# Side-chain replacements in a nanobody against a DUF695 protein

The target is a DUF695 domain-containing protein from Actinomycetota.

Target sequence: MRAYLPMTIDGVRNFYLQKSCVPEIVYAPTIKFITANPELDDEEAEYEISMIAARASGGFVIAVELAEKEVSQHNEETIEILHEIIWDRVEALFVYDSVEDELTWYATQEVGDYLQSVGNK

Starting nanobody, numbered sequentially along the chain: QVKLEESGGGLVQAGGSLRLSCAASGRNVSRYVIGWFRQTPGKERELVAAIGGRSGSTHYADSVKGRFTISRDNAKSTVYLQMNSLKPEDTAVYYCAAGRGPFFFAYWGPGTQVTVSS

Modelled complex:
């Protein structure tokens, strides 16, 4: 299943450098969420979850792929996971624009270049 | 609403090149992720390449890395797929698609056939 990790820029940088993270919260289009929103198809539900993660973020969302055996509990909009998430599971970086309420996609292979372009301060 | 139209398909010999064009129109279309997909009979469509709207960020399937290049000309509202070193296994119907991210493609073109002969 695809899941969405809200992050700050420092969170993204640390995950990229350490190649792992223990996320504070993991958003996912759970069965409970889909059942509560029957007007949404699966793609619409996943998009809505990505935006929920974005609005809860510090400006960034990381999309990851998880196996069902890695998930210990399904809440309404979130999941609990058994282990840290390794960088190999990352499928996308999204930069959140809170003014336009929009996500901008960056491919995983370009995350290093993106982080260099915004610097350390 | 976004409208997509592919062009540039055709018959080419193995080792040859083709350039596909995707004309995209609609409000704020320059902000959409545009992807190229391909499909052979009896198989599901597979993502070949994608390009971000604002970021210009690109992604390629492993099977086409180093051979295919996706590019975007916002002044012409067109996305290109340059296909080099073509192989018979690249034979497929190629579709242009648009969405708000690389996972959600809501708009699709009618497709263009690419045939690579040996």
């Amino acid at each position: 299943m695809r899941a969405y990790l809200p992050m700050t820029i420092d969170g993204v940088r640390n995950f990229y450098l350490q190649k792992s993270c223990v996320p504070e919260i993991v958003y996912a289009p759970t069965i409970k969420f889909i059942t509560a929103n029957p007007e949404l198809d699966d793609e619409e539900a996943e998009y809505e979850i990505s935006m929920i993660a974005a609005r809860a973020s510090g400006g960034f969302v990381i999309a990851v792929e998880l196996a069902e055996k890695e998930v210990s509990q399904h809440n309404e909009e979130t999941i609990e996971i058994l282990h840290e998430i390794i960088w190999d599971r990352v499928e996308a970086l999204f930069v959140y624009d809170s003014v336009e309420d929009e996500l901008t996609w960056y491919a995983t292979q370009e995350v290093g270049d993106y982080l260099q372009s915004v610097g350390n301060k | 609403q976004v409208k997509l139209e592919e062009s540039g398909g055709g018959l080419v010999q193995a080792g040859g090149s083709l350039r596909l064009s995707c004309a995209a129109s609609g409000r704020n279309v320059s902000r959409y992720v545009i992807g190229w997909f391909r499909q052979t009979p009896g198989k599901e469509r597979e993502l070949v390449a994608a390009i971000g709207g604002r970021s210009g960020s690109t992604h390629y399937a492993d099977s086409v890395k180093g051979r295919f290049t996706i590019s975007r000309d916002n002044a012409k509202s067109t996305v290109y797929l340059q296909m080099n070193s073509l192989k018979p296994e690249d034979t497929a119907v190629y579709y242009c698609a648009a969405g708000r991210g690389p996972f959600f493609f809501a708009y699709w073109g009618p497709g263009t056939q690419v045939t690579v002969s040996s």

All structures and effects on binding here are computational predictions, not measurements.

## Candidate 1: A50F and S55R

In the binder's CDR2, A50 rests against target W105, while S55 hydrogen-bonds to that residue's backbone and touches target Y106. Predicted binding is greatly diminished relative to the starting design, our initial reference.

F50 still meets target W105, and R55 lies against target Y106 and E110, but the backbone bond disappears. The pose shifts and binder R54 loses both its salt bridges, suggesting that the larger side chains do not fit the original arrangement.

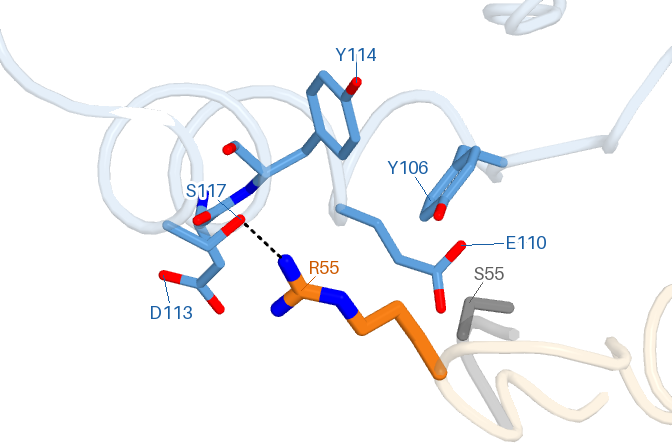
S55R near target Y106 and E110, with the old binder laid onto the new pose (old side chain gray, new orange, target residues blue). The close-ups each come from a single predicted structure, whose polar contacts are dashed; the text follows the consensus of the predictions, so the two can differ.

## Candidate 2: T58G and R100L

Binder T58 bonds through its backbone to target E110, and R100 in CDR3 both touches and hydrogen-bonds to target Y47. Placed in the reference, these replacements shift predicted binding sharply for the worse.

No reliable pose emerges. Glycine may loosen CDR2, and leucine cannot supply arginine's side-chain hydrogen bond, but both explanations are guesses.

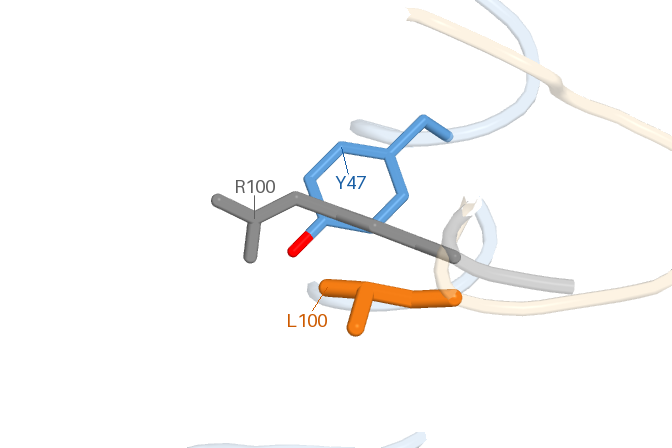
R100L beside target Y47.

## Candidate 3: H59F and F103Y

Binder H59 touches target W105, while F103 in CDR3 nestles among target R2, A63, E91, A92 and F94. After both replacements, the binder shows a loss in predicted affinity.

F59 keeps its contact and adds target Q109. Y103 hydrogen-bonds to the backbone of target E91 but leaves A63, A92 and F94. Satisfying the hydroxyl may draw the ring away from its nonpolar partners.

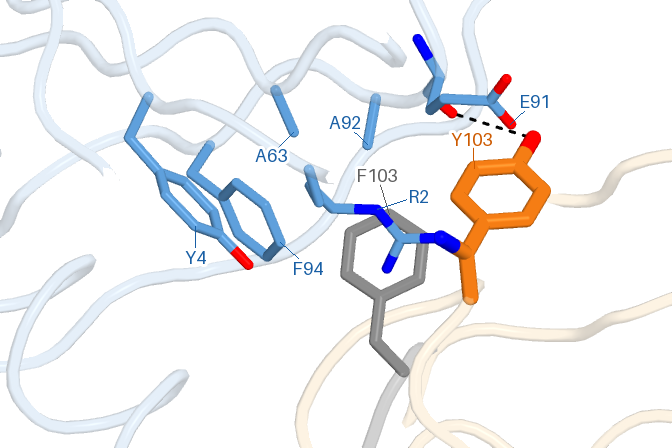
F103Y among target R2, A63, E91, A92 and F94.

## Candidate 4: G52M and F104R

Binder G52 only grazes target W105, and F104 lies along the target helix at E43, E46 and Y47. This pair severely impairs modelled binding.

The binder cannot be placed with confidence, so nearby glutamates evidently do not guarantee a home for arginine. Lost ring packing or crowding by methionine could be responsible.

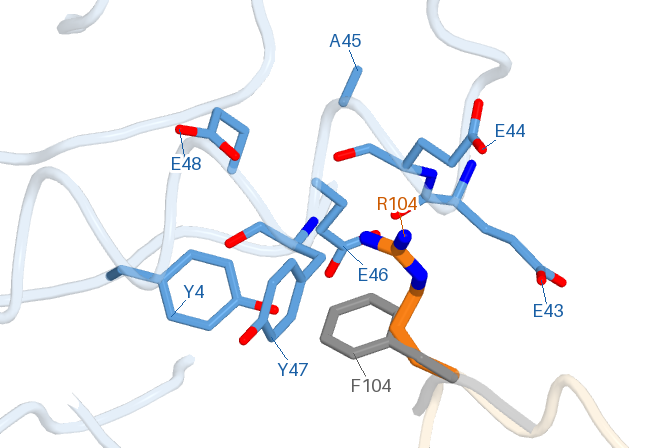
F104R near target E43, E46 and Y47, with the variant laid onto the earlier pose.

## Candidate 5: F103R and F104K

Binder F103 covers the target's strand patch around F94, and F104 covers the helix around E46. The doubly charged variant loses a great deal of predicted affinity.

Its pose is uncertain. Removing both rings probably sacrifices more packing than positive charges can repay, even beside acidic residues.

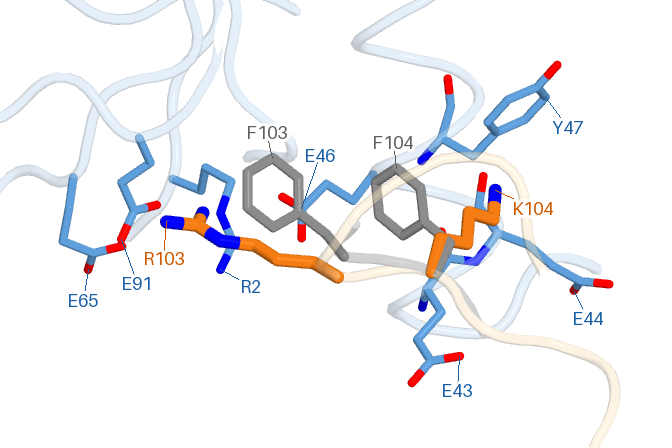
F103R and F104K near target R2, E43, E46 and E91, with the variant laid onto the earlier pose.

## Candidate 6: V33I and F104Y

Binder V33, in CDR1, contacts target W105, and F104 contacts target E43, E46 and Y47. Computed binding is essentially unaffected, so the reference stays.

I33 retains the tryptophan contact. Y104 gains a hydrogen bond to target E46 but loses Y47, plausibly an even trade.

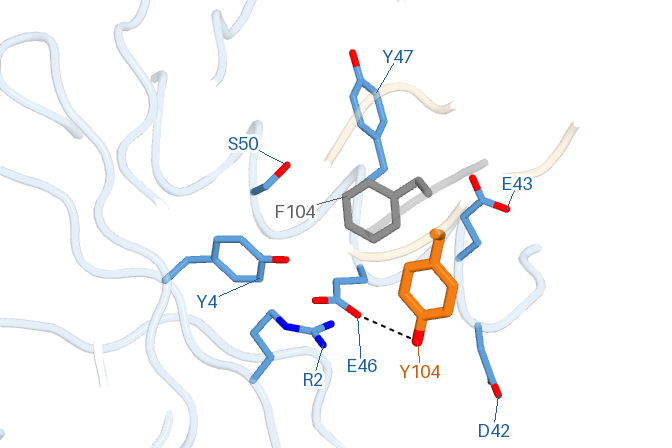
F104Y beside target E43, E46 and Y47.

## Candidate 7: I34V and R54I

Binder I34 has no consistent target contact, whereas R54 in CDR2 forms salt bridges with target D97 and E102. Introducing the pair shifts predicted binding unfavorably.

V34 also makes no lasting contact, and I54 merely leans on target T104. Losing the charge pairs is the likelier cost, although an effect of V34 on the fold cannot be excluded.

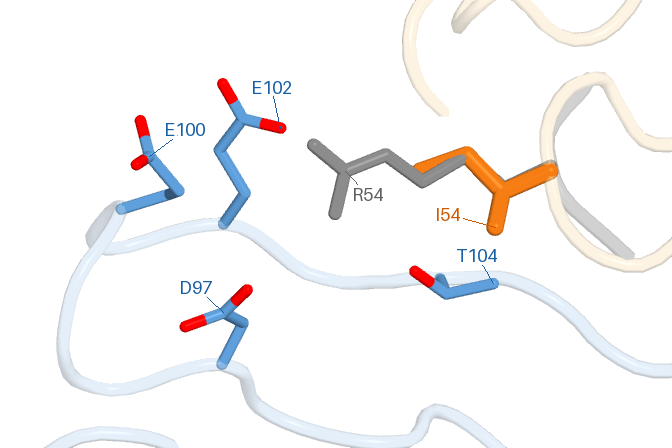
R54I near target D97, E102 and T104.

## Candidate 8: V33F and S55I

Binder V33 touches target W105, while S55 bonds to its backbone and contacts target Y106. After these replacements, a large loss in affinity is expected.

There is no trustworthy pose to inspect. Isoleucine lacks serine's hydrogen-bonding hydroxyl, and phenylalanine may be too large beside the tryptophan.

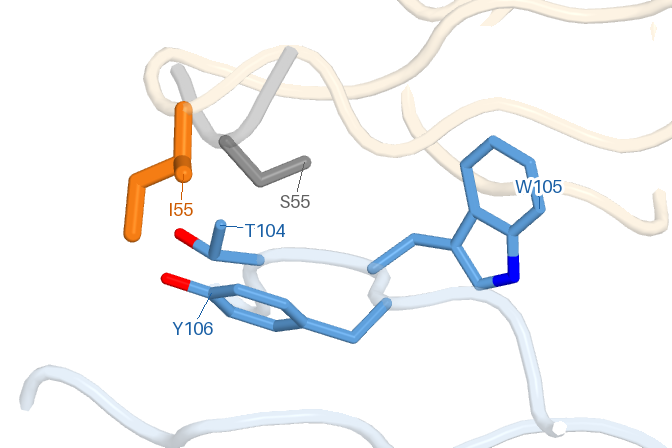
S55I near target T104, W105 and Y106, with the variant laid onto the earlier pose.

## Candidate 9: R31S and F103D

Binder R31, in CDR1, makes salt bridges to target E100 and E102, and F103 occupies the patch around target F94. The combination badly impairs predicted binding.

S31 only brushes target Y47 and E102, and D103 scarcely reaches target R2. The binder shifts, losing its S55 contacts too. Both an electrostatic anchor and a hydrophobic one appear to be gone.

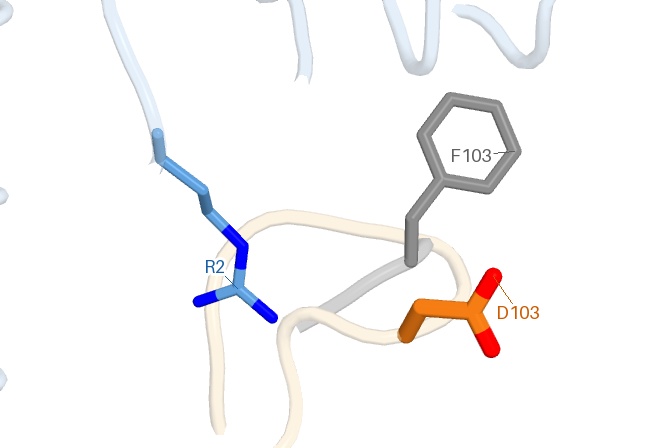
F103D near target R2, with the old binder laid onto the new pose.

## Candidate 10: F104L and F105Y

Binder F104 lies against target E43, E46 and Y47, while its neighbor F105 just skims E43. This variant gains predicted affinity and becomes the reference.

L104 contacts target D42, E43 and E46, Y105 remains peripheral, and binder R100 loses its hydrogen bond to target Y47. Leucine may suit the helix better, but the contacts do not clearly explain the gain.

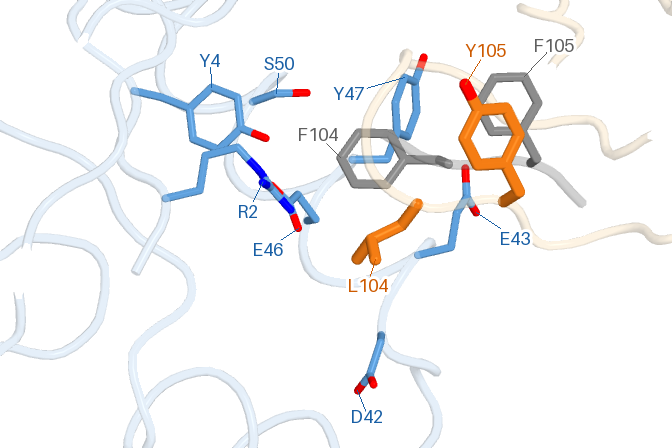
F104L and F105Y near target D42, E43, E46 and Y47.

## Candidate 11: V33I and G101L

Binder V33 touches target W105, and G101 in CDR3 has no stable target contact. Predicted binding is greatly enhanced, and both replacements are carried into the new reference.

I33 stays on target W105, while L101 reaches target E46, Y47 and F94, spanning helix and strand. Binder H59 also gains a hydrogen bond to target Q109. Leucine filling unused space is a plausible explanation, although neither replacement is tested alone.

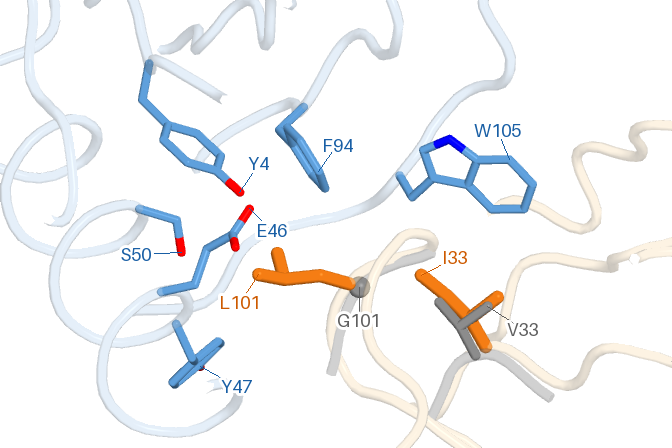
G101L and V33I with target E46, Y47, F94 and W105.

## Candidate 12: F103L and A106T

Binder F103 now contacts target R2, Y4, A63, E91, A92 and F94, and binder A106 touches target E43. In the reference, these replacements produce a strongly unfavorable shift in computed binding.

T106 hydrogen-bonds to target E43, but L103 only grazes target R2 and E91. Hydrophobicity alone seems insufficient here without the ring's reach and flat shape.

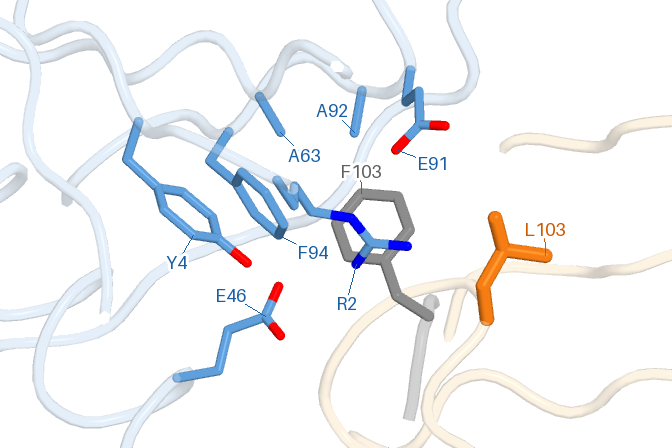
F103L among target R2, Y4, A63, E91 and F94.

## Candidate 13: I51F and R100F

Binder I51 hardly meets target W105, while R100 now forms a salt bridge with target E43 and rests on Y47. After the pair is introduced, predicted affinity falls far below the reference.

F51 remains marginal. F100 keeps target Y47 but cannot make the salt bridge, and binder F103 loses target F94. The missing charge or strain from the bulkier F51 could account for this.

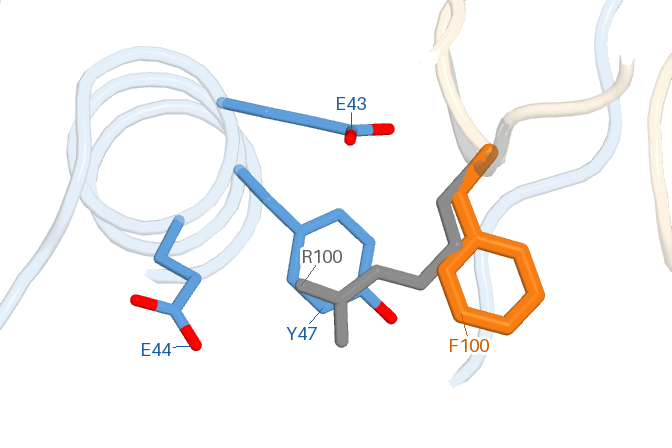
R100F beside target E43, E44 and Y47.

## Candidate 14: S55N and P102D

Binder S55 bonds to the backbone of target W105 and touches Y106, while binder P102 sits against target F94 and W105. Together, the replacements heavily impair modelled binding.

N55 preserves the backbone bond, and D102 forms a salt bridge with target R2. However, D102 leaves target F94, and binder F103 loses target A63 and E91. The new charge pair probably comes at the expense of more valuable CDR3 packing.

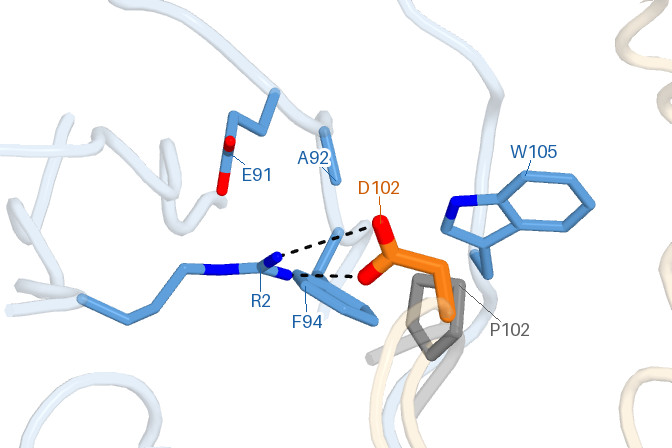
P102D near target R2, F94 and W105.

## Candidate 15: G52V and F103Q

Binder G52 lies at the fringe of target W105, and F103 fills the patch around target A63, A92 and F94. This variant loses much of its expected affinity.

No dependable pose results. Glutamine is presumably a poor substitute for the nonpolar ring, and valine may crowd CDR2.

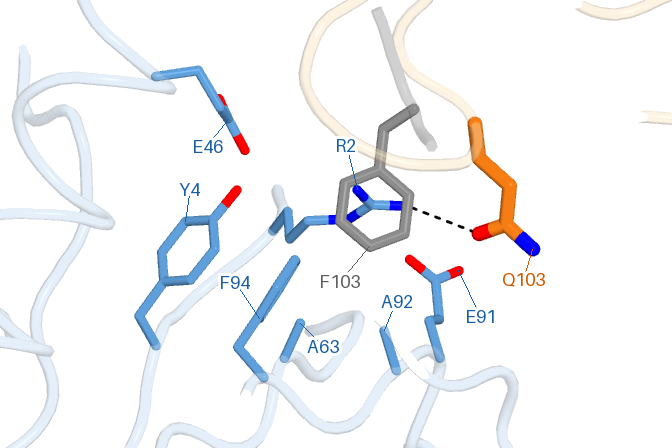
F103Q with target R2, A63, A92 and F94.

## Candidate 16: I33V and F103R

Binder I33, which touches target W105, reverts to valine, while F103 on the target's strand patch becomes arginine. Predicted binding is sharply diminished.

V33 keeps its contact. R103 makes a salt bridge with target E91 but sits close to the positive R2 and loses Y4, A63, A92 and F94. Repulsion and lost packing likely outweigh the bridge.

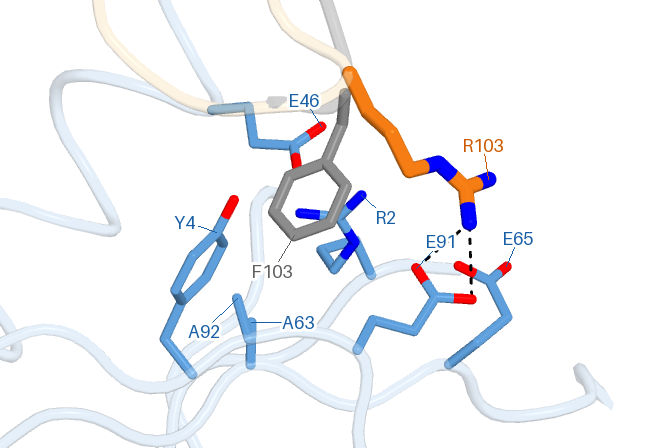
F103R near target R2, A63, E91 and A92.

## Candidate 17: R100K and L104Y

Binder R100 pairs with target E43 and touches Y47, while binder L104 lies against target E43 and E46. Placed in the reference, the two shift predicted binding unfavorably.

K100 retains target Y47 but loses the salt bridge, and Y104 adds a hydrogen bond to target E46. Lysine may lack arginine's geometry, though giving up leucine could also matter.

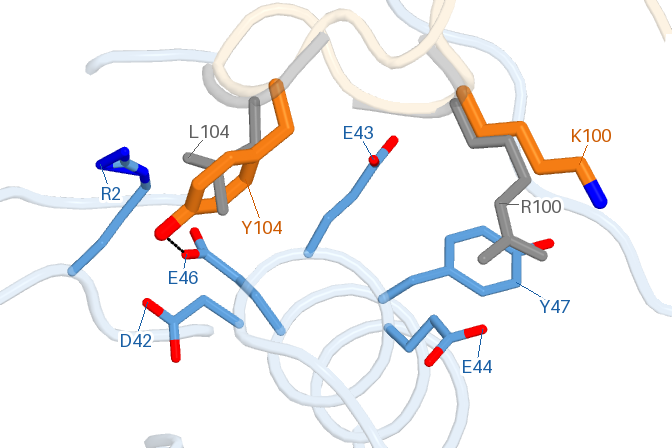
L104Y and R100K near target E43, E46 and Y47.

## The best design and what the target wants

The best design is candidate 11, which carries V33I, G101L, F104L and F105Y. It has a confidently modelled interface and is predicted to bind far better than the start.

Final sequence: QVKLEESGGGLVQAGGSLRLSCAASGRNVSRYIIGWFRQTPGKERELVAAIGGRSGSTHYADSVKGRFTISRDNAKSTVYLQMNSLKPEDTAVYYCAAGRLPFLYAYWGPGTQVTVSS

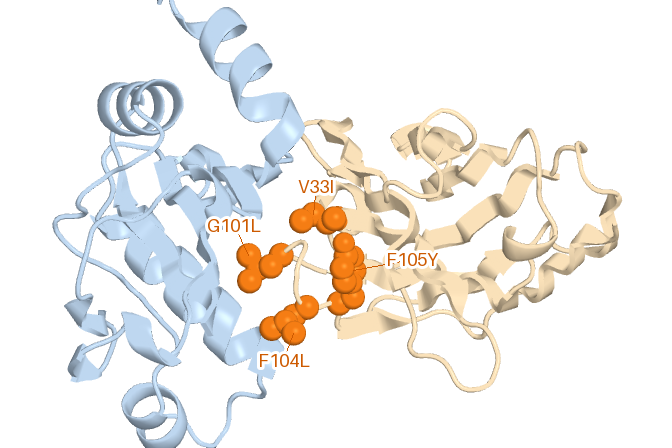
The final complex, with the target pale blue, the binder pale orange and side chains that differ from the start as orange spheres.

Because replacements come in pairs, preferences at single positions are inferences. The predictions favor a hydrophobic CDR3 tip, with L101 spanning target Y47 and F94, P102 against target F94 and W105, and F103 on the strand patch. Every candidate that replaces F103 fares worse. At binder position 104, they favor leucine against the helix, with mixed results for tyrosine and poor ones for positive charges.

Around this core, they favor arginines at binder positions 31, 54 and 100, facing target E100, E102 and E43. Binder I33, A50 and H59 pack around target W105, while the small polar S55, S57 and T58 supply hydrogen bonds to the target's backbone and E110.

The predictions argue against adding bulk at binder positions 50 to 52, removing those arginines, or trading the tip's nonpolar packing for a new hydrogen bond or salt bridge.